Edits to an antibody Fv against the AbiEi antitoxin of Adlercreutzia equolifaciens

The starting design was an antibody Fv modelled against a type IV toxin-antitoxin system AbiEi family antitoxin from Adlercreutzia equolifaciens, possibly a single domain of that protein. Every structure and outcome here came from structure prediction, and binding was never measured.

Target: DQIPATRMVSGSSFVRVSTVGATMLDVAADPDLSGGLDNAATVIAELAWENNRFMDDVLTAAPAHSAAAVRRLGWILEHVAEIDGLDDLARASTKKGASPSYLSPNAPRGGSLNVRWNIFMNKEVDPDI

Starting design: VH: QVQLVQSGAEVKKPGASVKVSCKASGYTFTDSTITWVRQAPGQGLEWMGWIRPYSGTTNYAQRLQGRVTMTTDTSTSTAYMELRSLRSDDTAVYYCARRVVPDDDDEEYHRYPWGQGTLVTVSS VL: DIQMTQSPSSLSASVGDRVTITCRASQSVNKNLNWYQQKPGKAPKLLISAASTLQSGVPSRFSGSGSGTDFTLTISSLQPDDFATYYCQQRFGLTHTFGQGTKLEIK

Predicted starting complex, target first:
């Protein structure tokens, strides 16, 4: 599968040039790289607002990322960055599998199911933006 | 039923302040941004800013920076907009509005509700 | 701030006419563009979100199109209830600016 993605490897790093969309997906996949979910949401929203072609990049990179990454990114874009026009991304995220993901990978399980993104809302997101 | 009910009309003199309230019901108040918009008589809509009720984070229109303060009281599900140092060209109907999140389960209530508007008249 | 320019600023038309109203953004807003209808003395009513998503209860004669900087609201066959002022609004980034409005009047 062809991926315009960034990969981080501890010690012996191998780095590819990534697009803004691949970066957003990587941040959503592992919020701890940004210092937690609130900081990850801030990074994603700012990238979206600063890069007017981000959605093309996201849609190109999404097939190579996990269901959880795509679903977290989509929810954050829609609810934190207040980006409209995400129906194609939401559809792509649900095609990745029937089992729901969790908004936070590290918080206790629980929360209501967000059907549009197929994700449990197990943590409140409160970024400074 | 999602509702936004605003405080009543106000008459103010130049230099005064006004604080308009917007009481929300029918949804979880902290889930959605509240936006304030005004409309001077015979004019178009002017975006004033928004507030995120959970965090208290705000963003204001550049031309209102320094004169406007938006706050919320989550215990009463009420948003407030205060405009200071009033001028005659601040005469307008002031609206609060809620962004509809596309993924709410109640599709009948996915509309983008607006308050009824509050007329503020600034006259010498 | 992203500037939104509507065209035309006013328009006279007859019942049954096809009407188009355009909105241009000073920079790309992707599909983050809403269309509102406002009648005198009333709050604006959302017609279309995300450039093309028709809101519940809005007649199918209304449609929206566009992405990036250029957007169009179309009324395919104008009805008496459609005489109003129409506004576009971008919601990209931190500011959510409106166009200046288009007043649609009966000829």

Numbering runs sequentially along each chain rather than following an antibody scheme. The Fv sat across an acidic stretch of the target, from Glu78 to Asp84. Heavy-chain Arg52 and light-chain Arg91 formed salt bridges with target Glu82, and heavy-chain Arg99 formed one with Asp84. Light-chain Phe92 and Leu94 lay against the target surface around Trp49, Asn52 and Phe54, while CDR-H2 reached toward the target's terminal Ile129.

1. Light-chain Ala50 to Trp was expected to enhance affinity. In CDR-L2, the alanine had rested against target Asp84, whereas the indole reached Phe54 and Ile83, plausibly better partners for a nonpolar side chain. The pose also moved, bringing heavy-chain Trp50 onto target Ile129 and breaking the salt bridge from heavy-chain Arg52 to Glu82, so the benefit may not have been purely local. This variant became the current lead.

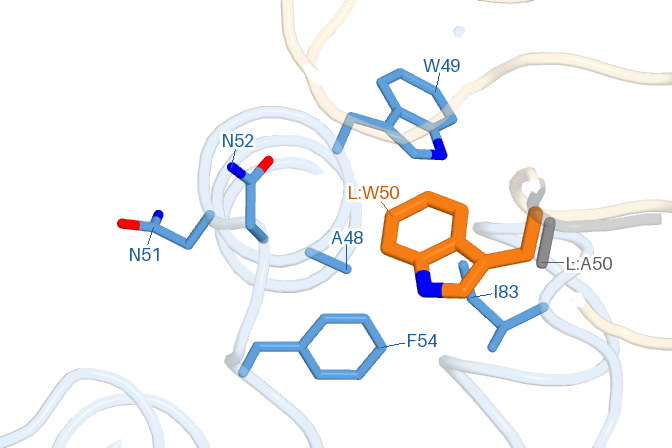
Light-chain Ala50 to Trp near target Phe54 and Ile83, with the old binder laid onto the new pose, the old side chain gray, the new one orange and target residues blue. In every panel, a dashed line is a polar contact in that particular model; some don't hold up in repeat predictions, and the text doesn't count them.

2. Heavy-chain Arg99 to Met was expected to reduce affinity sharply. This CDR-H3 arginine had hydrogen-bonded to the backbones of target Glu78 and Ile83, lain along Glu82 and paired with Asp84. Methionine is long and flexible but has neither the charge nor the hydrogen-bond donors, which may explain why the variant could not be placed reliably on the target. Arg99 stayed.

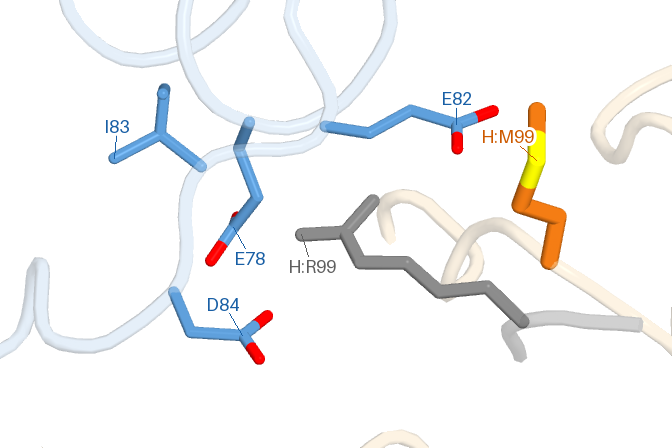
Heavy-chain Arg99 to Met, laid onto the earlier pose beside target Glu78, Glu82, Ile83 and Asp84.

3. Together, heavy-chain Arg52 to Lys and light-chain Asn30 to Trp were expected to leave affinity about the same. In CDR-H2, lysine still touched target Ile129 but lost the arginine's hydrogen bonds to the Val80 and Ile129 backbones. In CDR-L1, tryptophan gave up the asparagine's hydrogen bonds to the target Trp49 and Glu50 backbones and spread over Asn52, Phe54 and Met55 in a shifted pose. A gain and a loss may have cancelled, and neither edit was kept.

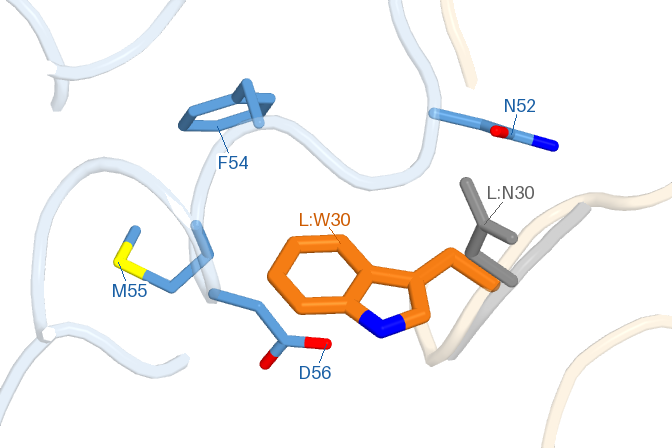
Light-chain Asn30 to Trp near target Asn52, Phe54 and Met55, with the old binder laid onto the new pose.

4. On its own, light-chain Asn30 to Trp was expected to enhance affinity. The asparagine's backbone hydrogen bonds again disappeared, and this time the ring lay against target Asn52 and Arg53. As the Fv resettled, heavy-chain Arg52 regained its salt bridge to Glu82. Since variant 3 differed only by its lysine, that edit appeared to have offset the tryptophan's benefit. Trp30 joined the current lead.

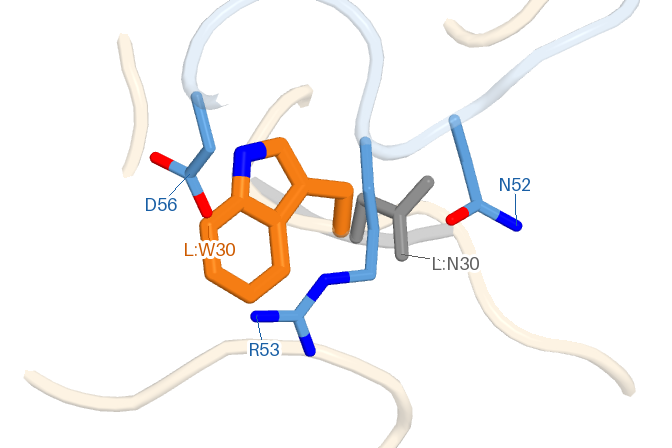
Light-chain Asn30 to Trp near target Asn52 and Arg53, with the old binder laid onto the new pose.

5. Light-chain Leu94 to Phe was expected to reduce affinity. Both side chains at this CDR-L3 position leaned on target Trp49, so the aromatic ring found no new partner. Nearby, light-chain Arg91 lost a hydrogen bond to the Glu82 backbone, suggesting that the extra bulk disturbed the loop in this setting. The current lead kept leucine.

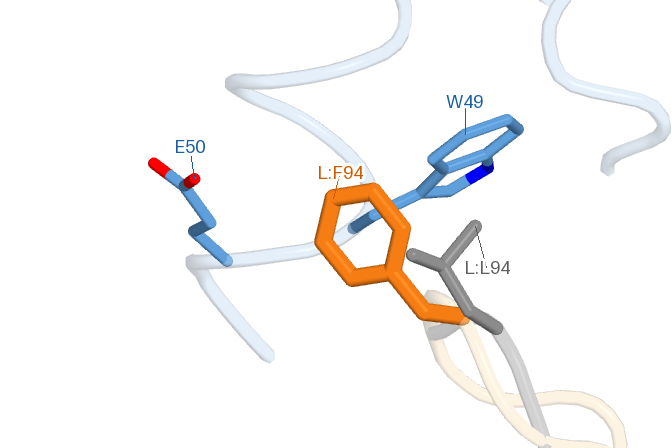
Light-chain Leu94 to Phe beside target Trp49 and Glu50.

6. With light-chain Phe92 to Trp, a large reduction in affinity was expected. The CDR-L3 phenylalanine had covered target Trp49, Glu50, Asn51 and Asn52. Tryptophan retained only the asparagines, and light-chain Arg91 again lost its bond to the Glu82 backbone. The bigger ring probably could not settle into the space that phenylalanine filled, and the edit was dropped.

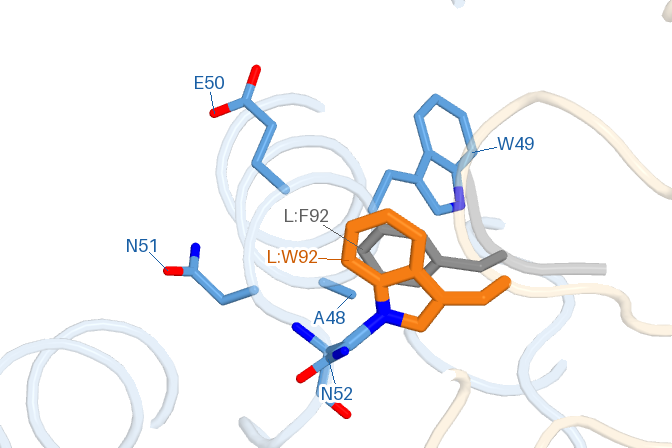
Light-chain Phe92 to Trp beside target Trp49, Glu50, Asn51 and Asn52.

7. The pairing of light-chain Ser28 to Ala with light-chain Trp50 to Ala was expected to enhance affinity. Ser28 in CDR-L1 had only grazed target Asn52, while alanine hydrogen-bonded to it through the main chain and touched Arg53. Restoring Ala50 gave up most of the tryptophan's contact with target Ile83, Asp84 and Gly85.

The pose changed, with light-chain Trp30 leaving Asn52 and Arg53 to join light-chain Asn32 in hydrogen-bonding to the Asp84 backbone. Trp50, helpful earlier, may have become an obstacle once Trp30 was present, although the two edits were not tested separately. Both entered the current lead.

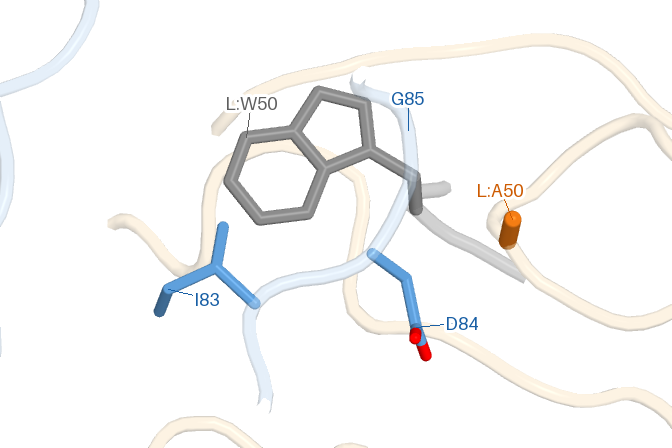
Light-chain Trp50 to Ala beside target Ile83, Asp84 and Gly85.

8. Light-chain Gly93 to Ser was expected to reduce affinity substantially. The glycine had just brushed target Trp49, serine made no lasting contact, and light-chain Ala28 lost its hydrogen bond to Asn52. These small changes hardly explained so large an effect. Glycine allows backbone angles that other residues resist, and CDR-L3 may have needed that freedom. Gly93 was retained.

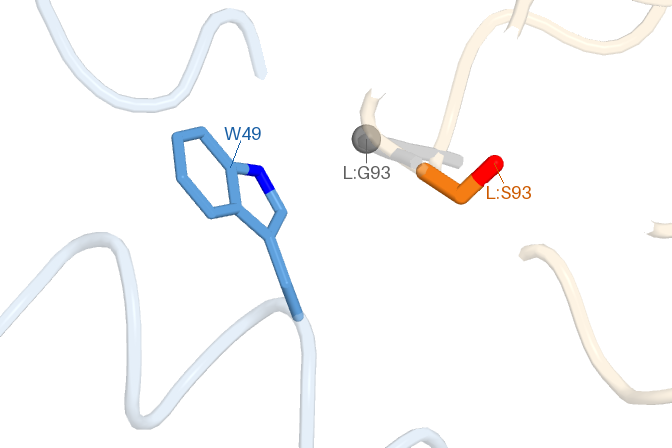
Light-chain Gly93 to Ser near target Trp49.

9. A variant combining heavy-chain Arg52 to Lys and light-chain Ala28 to Ser was expected to reduce affinity. Lysine held on to target Ile129 but lost the Glu82 salt bridge and the hydrogen bond to the Val80 backbone. Serine still touched target Asn52, without the main-chain hydrogen bond or the Arg53 contact. Either edit could have been responsible, though variant 3 had also suggested that lysine's single amine was a poor substitute for the branched guanidinium group. The current lead was unchanged.

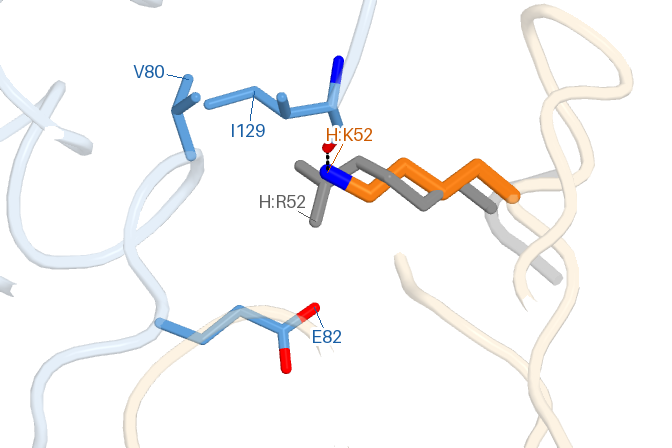
Heavy-chain Arg52 to Lys near target Val80, Glu82 and Ile129, with the old binder laid onto the new pose.

10. For heavy-chain Arg99 to Ile, affinity was expected to fall steeply. Arginine had bonded to the target Glu78 backbone, lain along Glu82 and formed a salt bridge with Asp84. A short, nonpolar side chain could supply none of the polar interactions, and no dependable binding arrangement emerged. As with methionine, the likely problem was an acidic patch left without its partner. The edit was discarded.

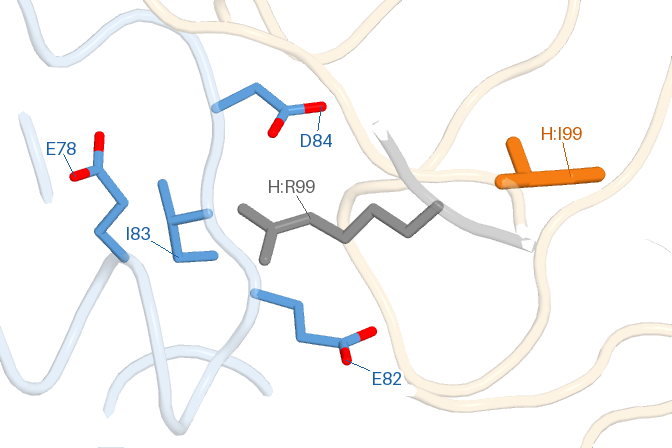
Heavy-chain Arg99 to Ile, laid onto the earlier pose beside target Glu78, Glu82, Ile83 and Asp84.

11. Heavy-chain Thr33 to His was expected to make little difference to affinity. In CDR-H1, histidine preserved the threonine's main-chain and side-chain hydrogen bonds to target Glu82, and also reached Trp49 and the Ile129 backbone. However, heavy-chain Arg52 lost its Glu82 salt bridge and heavy-chain Ser55 its bond to Ile129. The new contacts seemed to replace existing ones, and threonine remained.

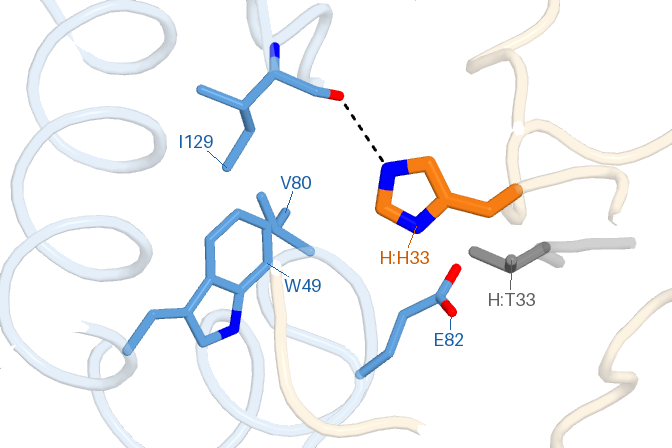
Heavy-chain Thr33 to His among target Trp49, Val80, Glu82 and Ile129.

12. Light-chain Asn32 to Phe was expected to reduce affinity greatly. The CDR-L1 asparagine had hydrogen-bonded to the backbone of target Asp84. A phenyl ring cannot make that bond and needs more room, and either drawback may explain why the model found no convincing pose. The current lead kept Asn32.

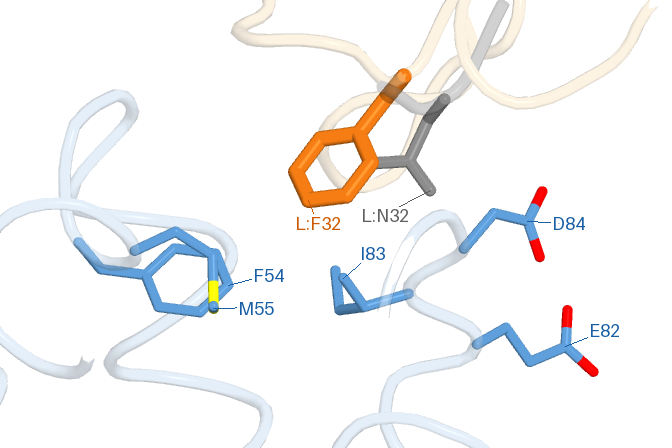
Light-chain Asn32 to Phe, laid onto the earlier pose near target Phe54, Ile83 and Asp84.

13. A large reduction in affinity was also expected for light-chain Asn32 to His. Although histidine can donate a hydrogen bond, the asparagine's link to the target Asp84 backbone gave way to an uncertain placement of the Fv. Polarity alone therefore seemed insufficient, and the amide's size and geometry probably mattered. This edit was set aside.

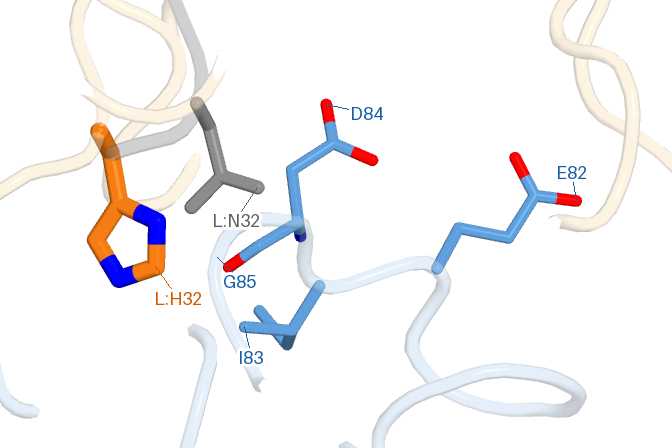
Light-chain Asn32 to His near target Glu82, Ile83, Asp84 and Gly85.

14. Heavy-chain Arg99 to Tyr with heavy-chain Pro102 to Asn was expected to reduce affinity. In place of the arginine's contacts with target Glu78, Glu82 and Asp84, tyrosine only skimmed Asp84. Further along CDR-H3, asparagine kept the proline's contact with target Arg116 but lost Glu78. The Fv shifted, and heavy-chain Thr33 lost its bonds to Glu82. The decline was milder than with methionine or isoleucine and could not be assigned to one edit, but it again fitted a need for positive charge at position 99. Neither edit was carried forward.

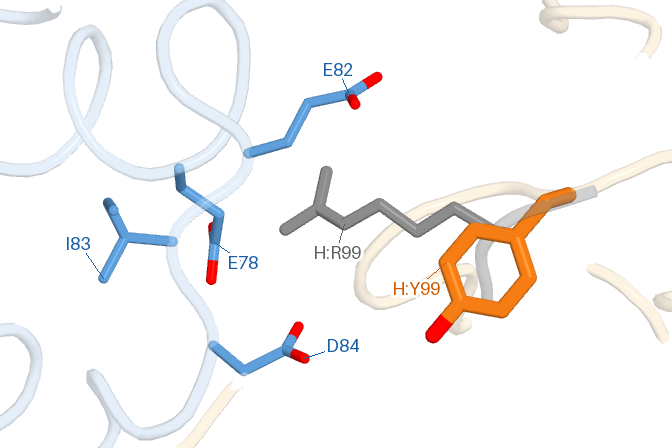
Heavy-chain Arg99 to Tyr beside target Glu78, Glu82, Ile83 and Asp84.

15. Heavy-chain Thr57 to Ser, heavy-chain His110 to Thr and light-chain Leu94 to Phe were jointly expected to enhance affinity. Serine in CDR-H2 kept the threonine's contact with target Ile129, and position 110 in CDR-H3 made no persistent target contact before or after. Phenylalanine added target Glu50 to the leucine's Trp49 contact, and heavy-chain Trp50 also met Trp49. A fuller aromatic cluster may have helped, but no single edit could be credited, especially as Phe94 had been unfavorable in an earlier background. All three entered the current lead.

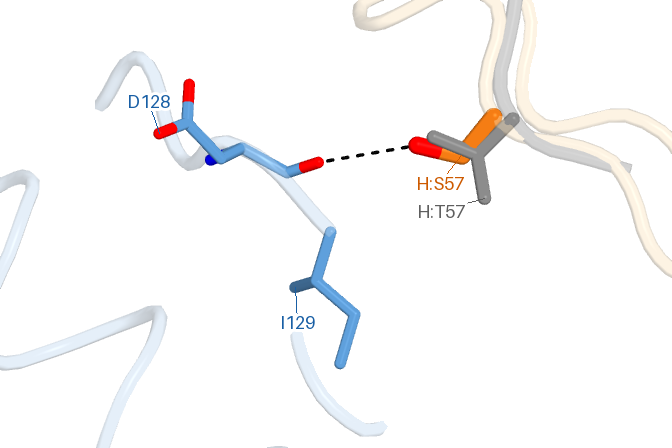
Heavy-chain Thr57 to Ser beside target Asp128 and Ile129.

Variant 15 was the best design overall, with a confidently modelled interface and a predicted affinity far above that of the start. It carried heavy-chain Ser57 and Thr110 and light-chain Ala28, Trp30 and Phe94.

Final design: VH: QVQLVQSGAEVKKPGASVKVSCKASGYTFTDSTITWVRQAPGQGLEWMGWIRPYSGSTNYAQRLQGRVTMTTDTSTSTAYMELRSLRSDDTAVYYCARRVVPDDDDEEYTRYPWGQGTLVTVSS VL: DIQMTQSPSSLSASVGDRVTITCRASQAVWKNLNWYQQKPGKAPKLLISAASTLQSGVPSRFSGSGSGTDFTLTISSLQPDDFATYYCQQRFGFTHTFGQGTKLEIK

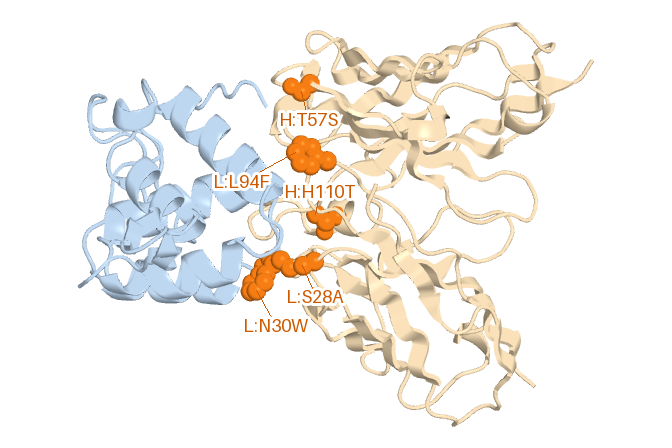
The whole final complex, with the target pale blue, the binder pale orange and the side chains that differ from the start shown as orange spheres.

The predictions favored a binder that met the target's acidic Glu82 and Asp84 with arginines at heavy-chain 52 and 99, both of which also bonded to the target backbone. A hydrogen-bond donor at heavy-chain 33, threonine or histidine, supported Glu82, and the compact amide of light-chain Asn32 suited the Asp84 backbone. Around target Trp49 to Met55, they favored light-chain Phe92 next to Gly93, and tryptophan at light-chain 30, which did best alongside alanines at 28 and 50. The value of bulk at light-chain 50 and 94 appeared to depend on the rest of the design.

The changes to avoid, according to the predictions, were an uncharged residue at heavy-chain 99, lysine at heavy-chain 52, a ring at light-chain 32, tryptophan at light-chain 92 and serine at light-chain 93.